# Editing a minibinder against an armadillo repeat protein

How can a small protein cover a patch of greasy helices while accommodating the charged side chains around it? That problem is posed by the armadillo repeat protein deleted in velo-cardio-facial syndrome homolog from ray-finned fish, the target of this 68-residue, two-helix binder. All structures and binding effects here are computed, and none is measured.

Target: MVMLGSSQWSNYIRATVRKEKGLPILVELLRSDSDKVVRAVSIALRNLSIDRRNKDLIGSYAMRDLVSNLPSGQQRPAKNLEEDTVVAILNTIHEIVTDSSENARSLAQAQAIEKLVAINRTSQSARETKAASHVLQTVWSYKELRNALTKDGWNKSHFQPTATVTPKATKNGKPGYDDTPSP

Starting design: EELLFNLDKNSKAFRQVKKKLKRLLKVRRASKGTPISPETKKRLEKLAEDALQKLAKLIDDDDDDDDD

Structure prediction before any mutation:
Amino acid sequence: MVMLGSSQWSNYIRATVRKEKGLPILVELLRSDSDKVVRAVSIALRNLSIDRRNKDLIGSYAMRDLVSNLPSGQQRPAKNLEEDTVVAILNTIHEIVTDSSENARSLAQAQAIEKLVAINRTSQSARETKAASHVLQTVWSYKELRNALTKDGWNKSHFQPTATVTPKATKNGKPGYDDTPSP
Amino acid sequence: EELLFNLDKNSKAFRQVKKKLKRLLKVRRASKGTPISPETKKRLEKLAEDALQKLAKLIDDDDDDDDD
Repeated sequence: MVMLGSSQWSNYIRATVRKEKGLPILVELLRSDSDKVVRAVSIALRNLSIDRRNKDLIGSYAMRDLVSNLPSGQQRPAKNLEEDTVVAILNTIHEIVTDSSENARSLAQAQAIEKLVAINRTSQSARETKAASHVLQTVWSYKELRNALTKDGWNKSHFQPTATVTPKATKNGKPGYDDTPSP
Repeated sequence: EELLFNLDKNSKAFRQVKKKLKRLLKVRRASKGTPISPETKKRLEKLAEDALQKLAKLIDDDDDDDDD
């Protein structure tokens, strides 16, 4: 095969890592208690998942470990990862689910939607909320997943960027003629 | 011929990353039933970081710079 550009070389390297059993090594490193190791291996997994075969394998074998590193909202995490690391994990998850509704389904099955929604709504880091909302938007873009997500109690608003507006006090929810304020 | 040189150069670069990853795995397996010193643990983590950075750079530089 004649190599015509950098993408062919990159795909050769990505395939070689898979063929030399590099992916299990990387997945195991997600369980490191070093923030820097988890960050570096998440970035490596993101780059490797550009290859379709790797994307499928990483989605199948690494998703649970990627999600387990995310903050759990109201639970106290035993592992406090730095913002850069949480963002790296979210961007890696985003690459894994991009162009793969099957990996997006696996993400939901790993109980990630609750964590992603919590990050999107409650994180004090704009970088984390932006990265989490990108994952959520991508998951919702798969029309074949919407019925299952709706049956699990999720709706479209859970998958959108969240404003920091405090919810109104309860009332009977009478929609007015509109909520648009006059200029 | 230039394409053959580039293929060989990238193969050598990846073999260096692979050797580092295999060495890391071998050391970790050898210590699996035995506590390792904190100093050895930090050295293994540094080696992992360096190997992972080289892997990412090998992939990204080939994607980014091939066409100028």

The starting design is the first working design. Edited residues belong to the binder, and the residues they touch belong to the target.

## Trial 1: leucine 52 to methionine

Problem: Leu52, in the second helix, rests on the target's Ala40 and Val41. What is the predicted net effect of methionine here?

Solution: Essentially none, so leucine stays. Methionine is similarly greasy, but the variant cannot be placed reliably, leaving its fit uncertain.

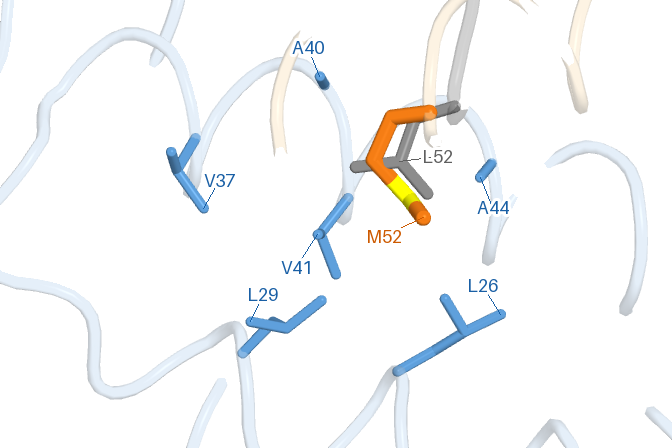
Leucine 52 to methionine near Leu29, Ala40 and Val41, with the old side chain gray, the new one orange and target residues blue. The close-ups each come from a single predicted structure, whose polar contacts are dashed; some don't hold up in repeat predictions, and the text doesn't count them.

## Trial 2: leucine 25 and isoleucine 59 to alanine

Problem: Leu25, in the first helix, touches the target's Ile25. Ile59, in the second, contacts Ile13, Asn47 and Leu48, with a backbone hydrogen bond to Ser10. Is making both alanine a predicted downgrade?

Solution: Yes, and both edits are dropped. No dependable pose emerges. Lost hydrophobic surface is a likely cause, though neither edit can be singled out.

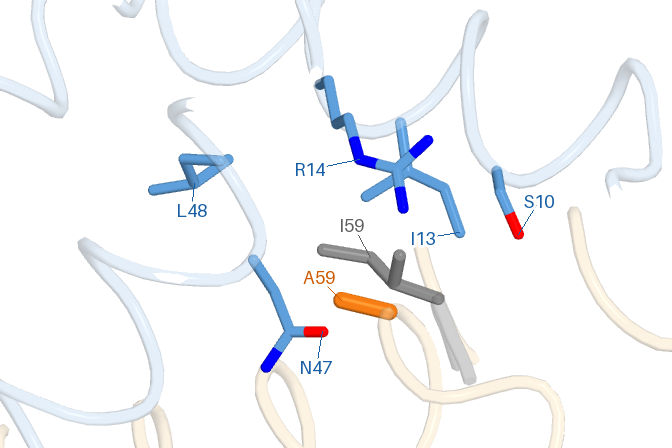
Isoleucine 59 to alanine near Ile13, Asn47 and Leu48.

## Trial 3: isoleucine 59 to leucine

Problem: With leucine replacing Ile59 against the target's Ile13, Asn47 and Leu48, is the binder expected to hold more firmly?

Solution: Yes, and this becomes the working design. Leu59 keeps the same partners, so moving the side chain's branch point may simply improve the fit. Elsewhere, binder Arg15 gains a salt bridge to target Glu20, while binder Arg28 loses its bridge to target Glu28.

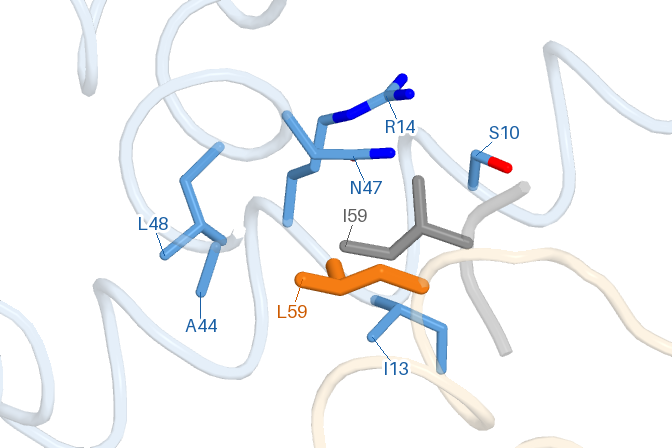
Isoleucine 59 to leucine beside Ser10, Ile13, Asn47 and Leu48.

## Trial 4: phenylalanine 14 to leucine, leucine 59 to tryptophan

Problem: Phe14, in the first helix, touches the target's Val17 and Glu20, while Leu59 meets Ile13, Asn47 and Leu48. What net effect is predicted from leucine at 14 and tryptophan at 59?

Solution: A loss, so neither is kept. Leu14 lies against Tyr12, Ile13 and Thr16. Trp59 hydrogen-bonds to Asn47 but lacks the backbone bond to Ser10. Its ring may be too bulky, although either edit could be responsible.

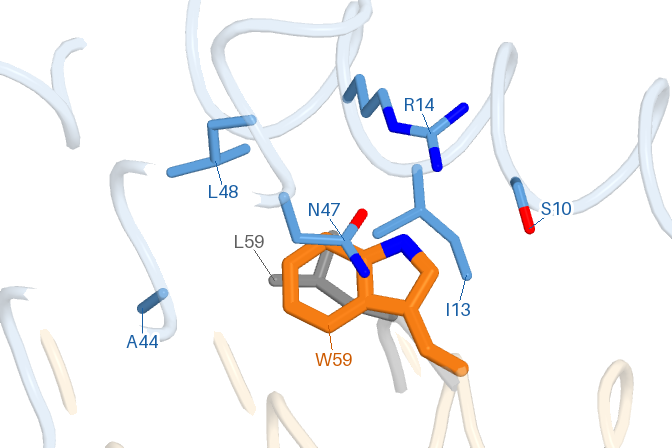
Leucine 59 to tryptophan beside Ser10, Ile13 and Asn47.

## Trial 5: arginine 28 to phenylalanine

Problem: Arg28, in the first helix, only grazes the target's Glu28, Arg31 and Ser32. Should phenylalanine here count as a downgrade?

Solution: Yes, by prediction, and arginine stays. Phe28 finds no lasting partner, and binder Ser11 loses its hydrogen bond to target Tyr12. This polar edge probably offers little to a greasy ring.

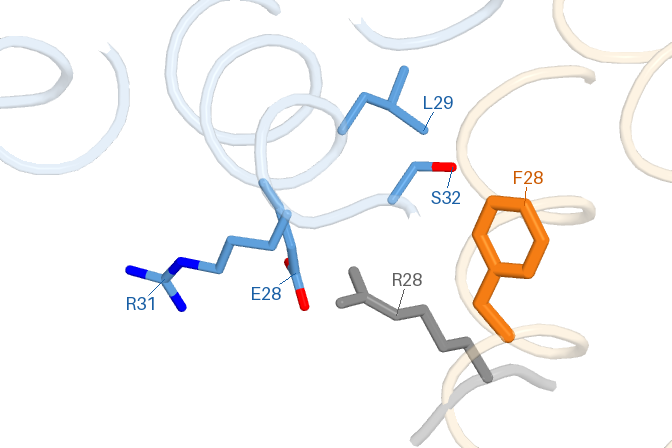
Arginine 28 to phenylalanine near Glu28, Arg31 and Ser32.

## Trial 6: arginine 15 to isoleucine

Problem: Arg15, in the first helix, forms a salt bridge with the target's Glu20. Would isoleucine give a firmer modelled hold?

Solution: No, about the same, and the edit is set aside. Ile15 still touches Glu20 without pairing charges, suggesting that this bridge contributes little.

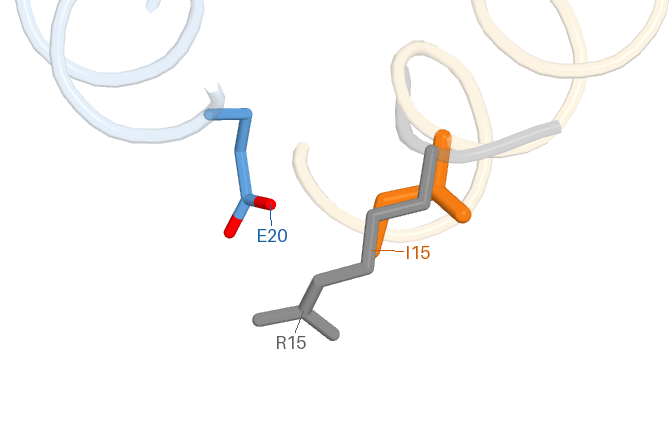
Arginine 15 to isoleucine beside Glu20.

## Trial 7: leucine 52 to alanine, leucine 58 to phenylalanine

Problem: In the second helix, Leu52 covers the target's Leu29, Ala40 and Val41, while Leu58 brushes Ile13. What is the computed net effect of alanine at 52 and phenylalanine at 58?

Solution: A loss, and both leucines remain. The pose is uncertain. Alanine may leave a hydrophobic gap, but crowding by Phe58 is also possible.

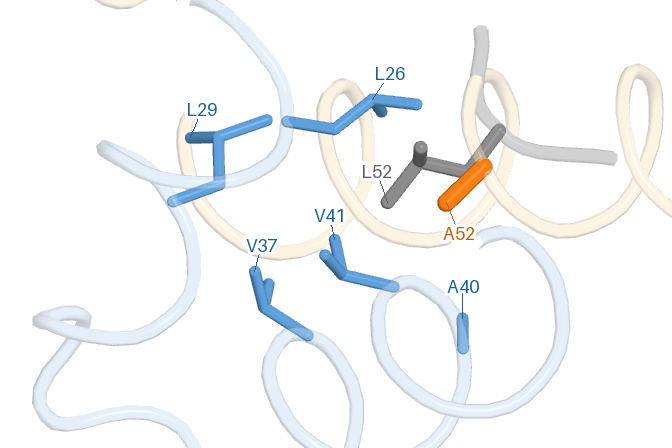
Leucine 52 to alanine near Leu29, Ala40 and Val41.

## Trial 8: lysine 22 and glutamate 49 to arginine

Problem: Lys22, in the first helix, leans on the target's Ile25, and Glu49, in the second, on Lys36. Is arginine at both a predicted downgrade?

Solution: Yes, so the working design stands. The binder shifts, with Arg22 bridging to Glu20 and Arg49 touching Lys36 and Val37. Positive charge beside Lys36 may be unfavorable, though the pairing obscures the cause.

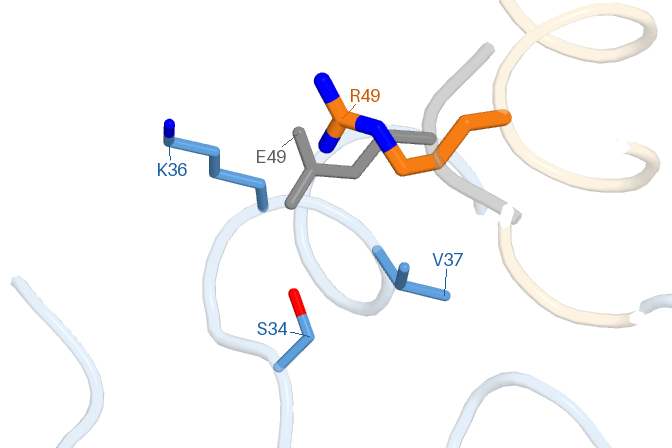
Glutamate 49 to arginine beside Lys36 and Val37.

## Trial 9: leucine 3 to phenylalanine

Problem: Leu3, early in the first helix, touches the target's Val2. Is phenylalanine expected to tighten the hold?

Solution: No, it holds about as firmly, and leucine stays. Phe3 meets Trp9 instead, apparently trading one peripheral contact for another.

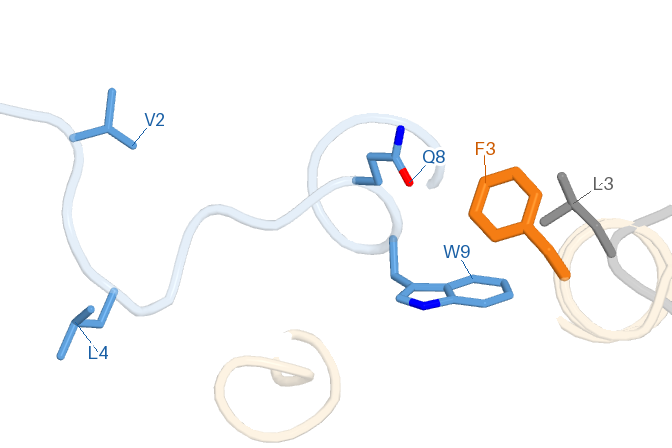
Leucine 3 to phenylalanine near Val2 and Trp9.

## Trial 10: leucine 55 to phenylalanine

Problem: Leu55, in the second helix, sits against the target's Leu26. What net effect is predicted for phenylalanine?

Solution: A large loss, and the edit is discarded. No trustworthy pose remains. The rigid ring is probably too large for the space leucine fills.

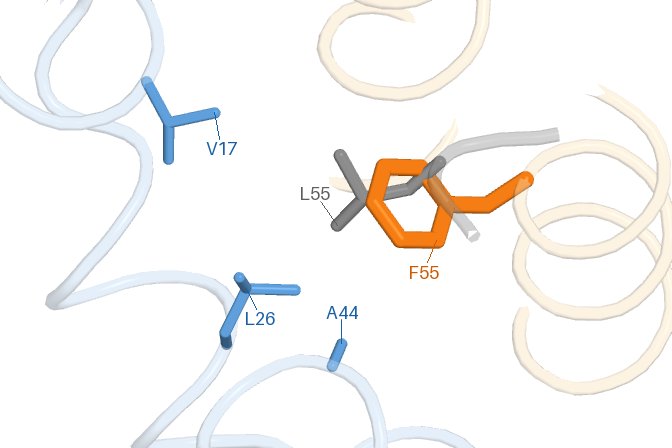
Leucine 55 to phenylalanine near Val17, Leu26 and Ala44.

## Trial 11: leucine 7 and arginine 29 to tyrosine

Problem: In the first helix, Leu7 contacts the target's Trp9 and Tyr12, and Arg29 forms a salt bridge with Glu28. Is tyrosine at both a downgrade?

Solution: No, it is a predicted lateral move, and neither is kept. Tyr7 rests on Tyr12 and adds a backbone hydrogen bond to it, while Tyr29 hardly reaches Glu28. The effects may be small or may cancel.

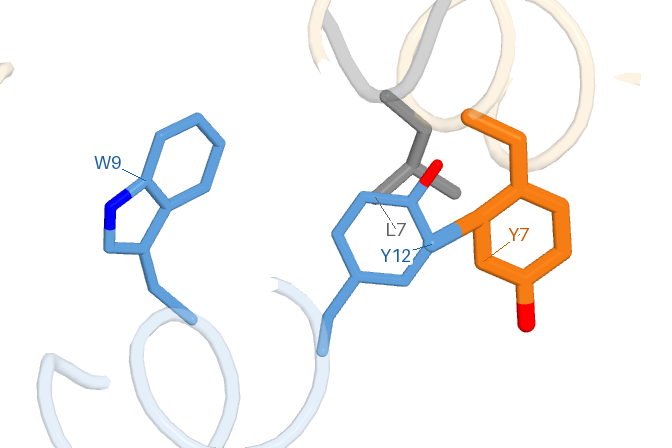
Leucine 7 to tyrosine near Trp9 and Tyr12.

## Trial 12: lysine 22 to glutamate

Problem: Lys22 lies against the target's Ile25. With its charge reversed by glutamate, would the modelled binder hold more firmly?

Solution: Yes, and Glu22 joins the working design. It still touches Ile25, and binder Lys18 loses its salt bridge to target Glu20, so the contacts do not explain the gain. Glutamate might steady the binder's own lysine-rich helix.

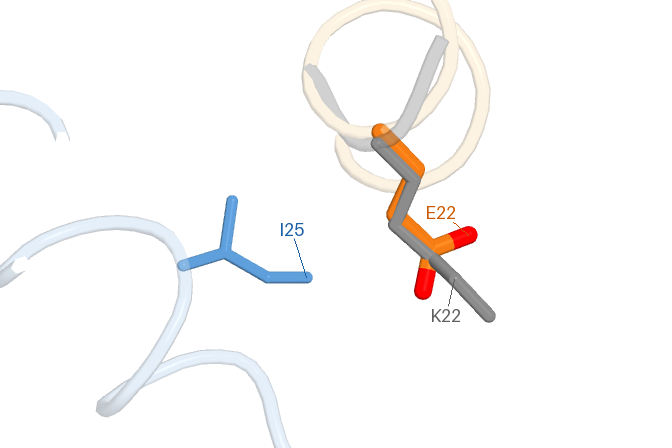
Lysine 22 to glutamate beside Ile25.

## Trial 13: arginine 28 to phenylalanine, with Glu22 present

Problem: Arg28 now skims the target's Glu28 and Arg31. What is the computed net effect of phenylalanine in this setting?

Solution: A loss, so arginine remains. Phe28 makes no steady contact, and the binder's Ala48 and Asp62 lose touch with the target's Val37 and Ser6, respectively. Even a loosely placed arginine seems better suited to this charged edge.

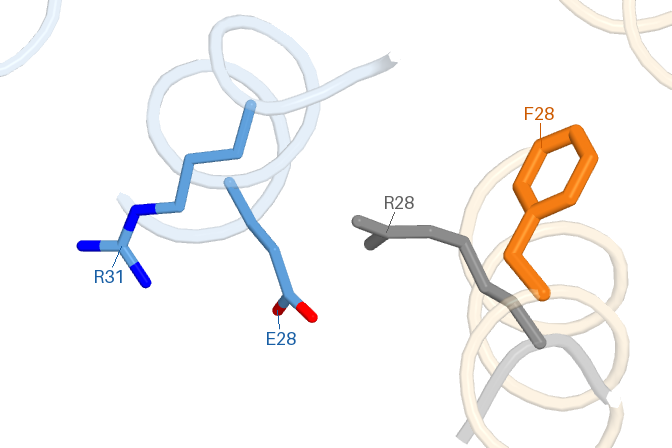
Arginine 28 to phenylalanine near Glu28 and Arg31.

## Trial 14: leucine 3 to serine

Problem: Leu3 now touches the target's Leu4. Is small, polar serine a predicted downgrade?

Solution: No, essentially a lateral move, and it is not adopted. Ser3 has no stable partner. Since phenylalanine also changes little, this position probably carries little of the interface.

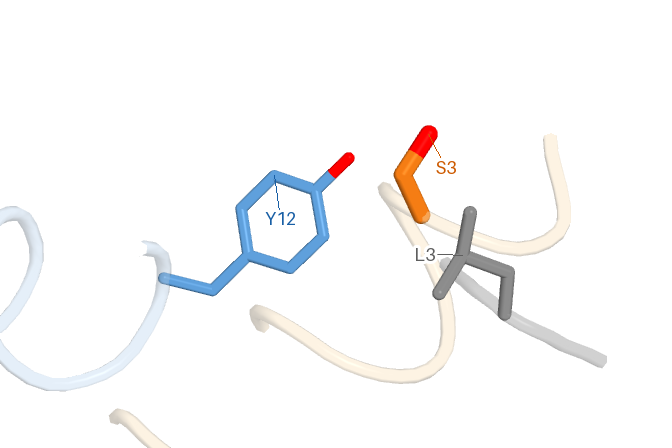
Leucine 3 to serine with Tyr12 drawn, the old binder overlaid on the new pose.

## Trial 15: leucine 59 to methionine

Problem: Leu59 nestles against the target's Ile13, Asn47 and Leu48. Is methionine expected to grip more firmly?

Solution: No, less firmly, and leucine stays. Met59 keeps those partners, adds Ala44 and makes a backbone hydrogen bond to Ser10, while binder Asp62 leaves target Ser6. Leucine's compact shape may matter more than extra reach.

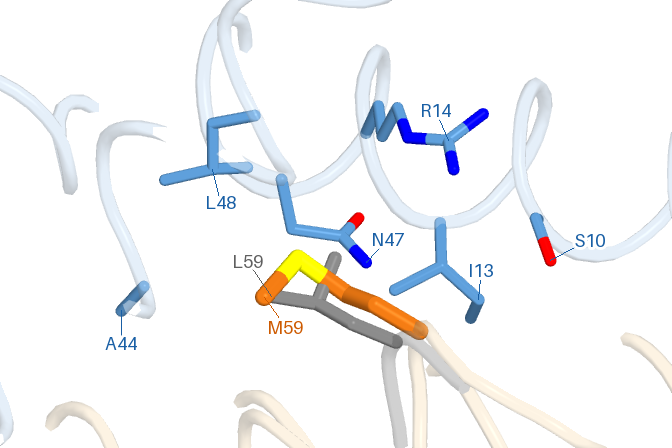
Leucine 59 to methionine beside Ile13, Ala44, Asn47 and Leu48.

## Trial 16: glutamate 1 to asparagine, phenylalanine 14 to lysine

Problem: Glu1, at the binder's tip, has no steady partner, while Phe14 contacts the target's Val17, Glu20 and Gly22. What net effect is predicted from asparagine at 1 and lysine at 14?

Solution: A large gain, and both are kept. Asn1 remains free, and Lys14 only brushes Thr16 and Glu20. The pose shifts: binder Ala13 meets target Trp9, and binder Val17 meets target Ile13 and Thr16, while binder Asn6 and Leu7 lose contacts. Removing the ring may let the helix settle differently, but neither edit is tested alone.

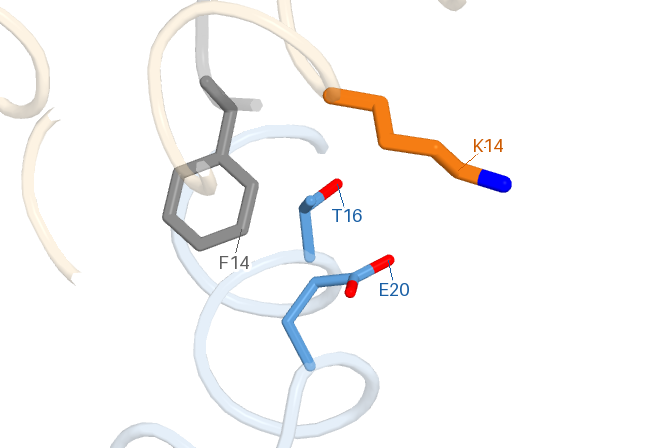
Phenylalanine 14 to lysine near Thr16 and Glu20, the old binder overlaid on the new pose.

## What does this target want?

The best design carries Asn1, Lys14, Glu22 and Leu59. It is predicted to bind far better than the start, with a confidently modelled interface.

Final design: NELLFNLDKNSKAKRQVKKKLERLLKVRRASKGTPISPETKKRLEKLAEDALQKLAKLLDDDDDDDDD

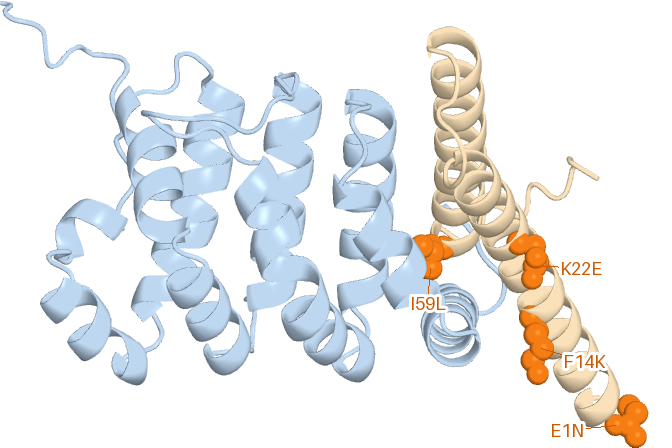
The final complex, with the target pale blue, the binder pale orange and side chains that differ from the start as orange spheres.

The predictions favor medium-sized aliphatic side chains along the binder's second helix: Leu52 over the target's Leu29, Ala40 and Val41, Leu55 against Leu26, and Leu59 among Ile13, Ala44, Asn47 and Leu48. The first helix adds binder Val17 against the target's Ile13, Thr16 and Val17, and binder Leu24 and Leu25 against target Ile25.

Around that core, they favor polar residues: binder Arg28 and Lys41 pair with the target's Glu28 and Asp33, glutamate suits position 22, and Lys14 does well alongside Asn1. Positions 3 and 15 appear tolerant. The predictions argue against phenylalanine at 55 or 28, methionine at 59 and, less certainly because those edits come in pairs, alanine in the core or tryptophan at 59.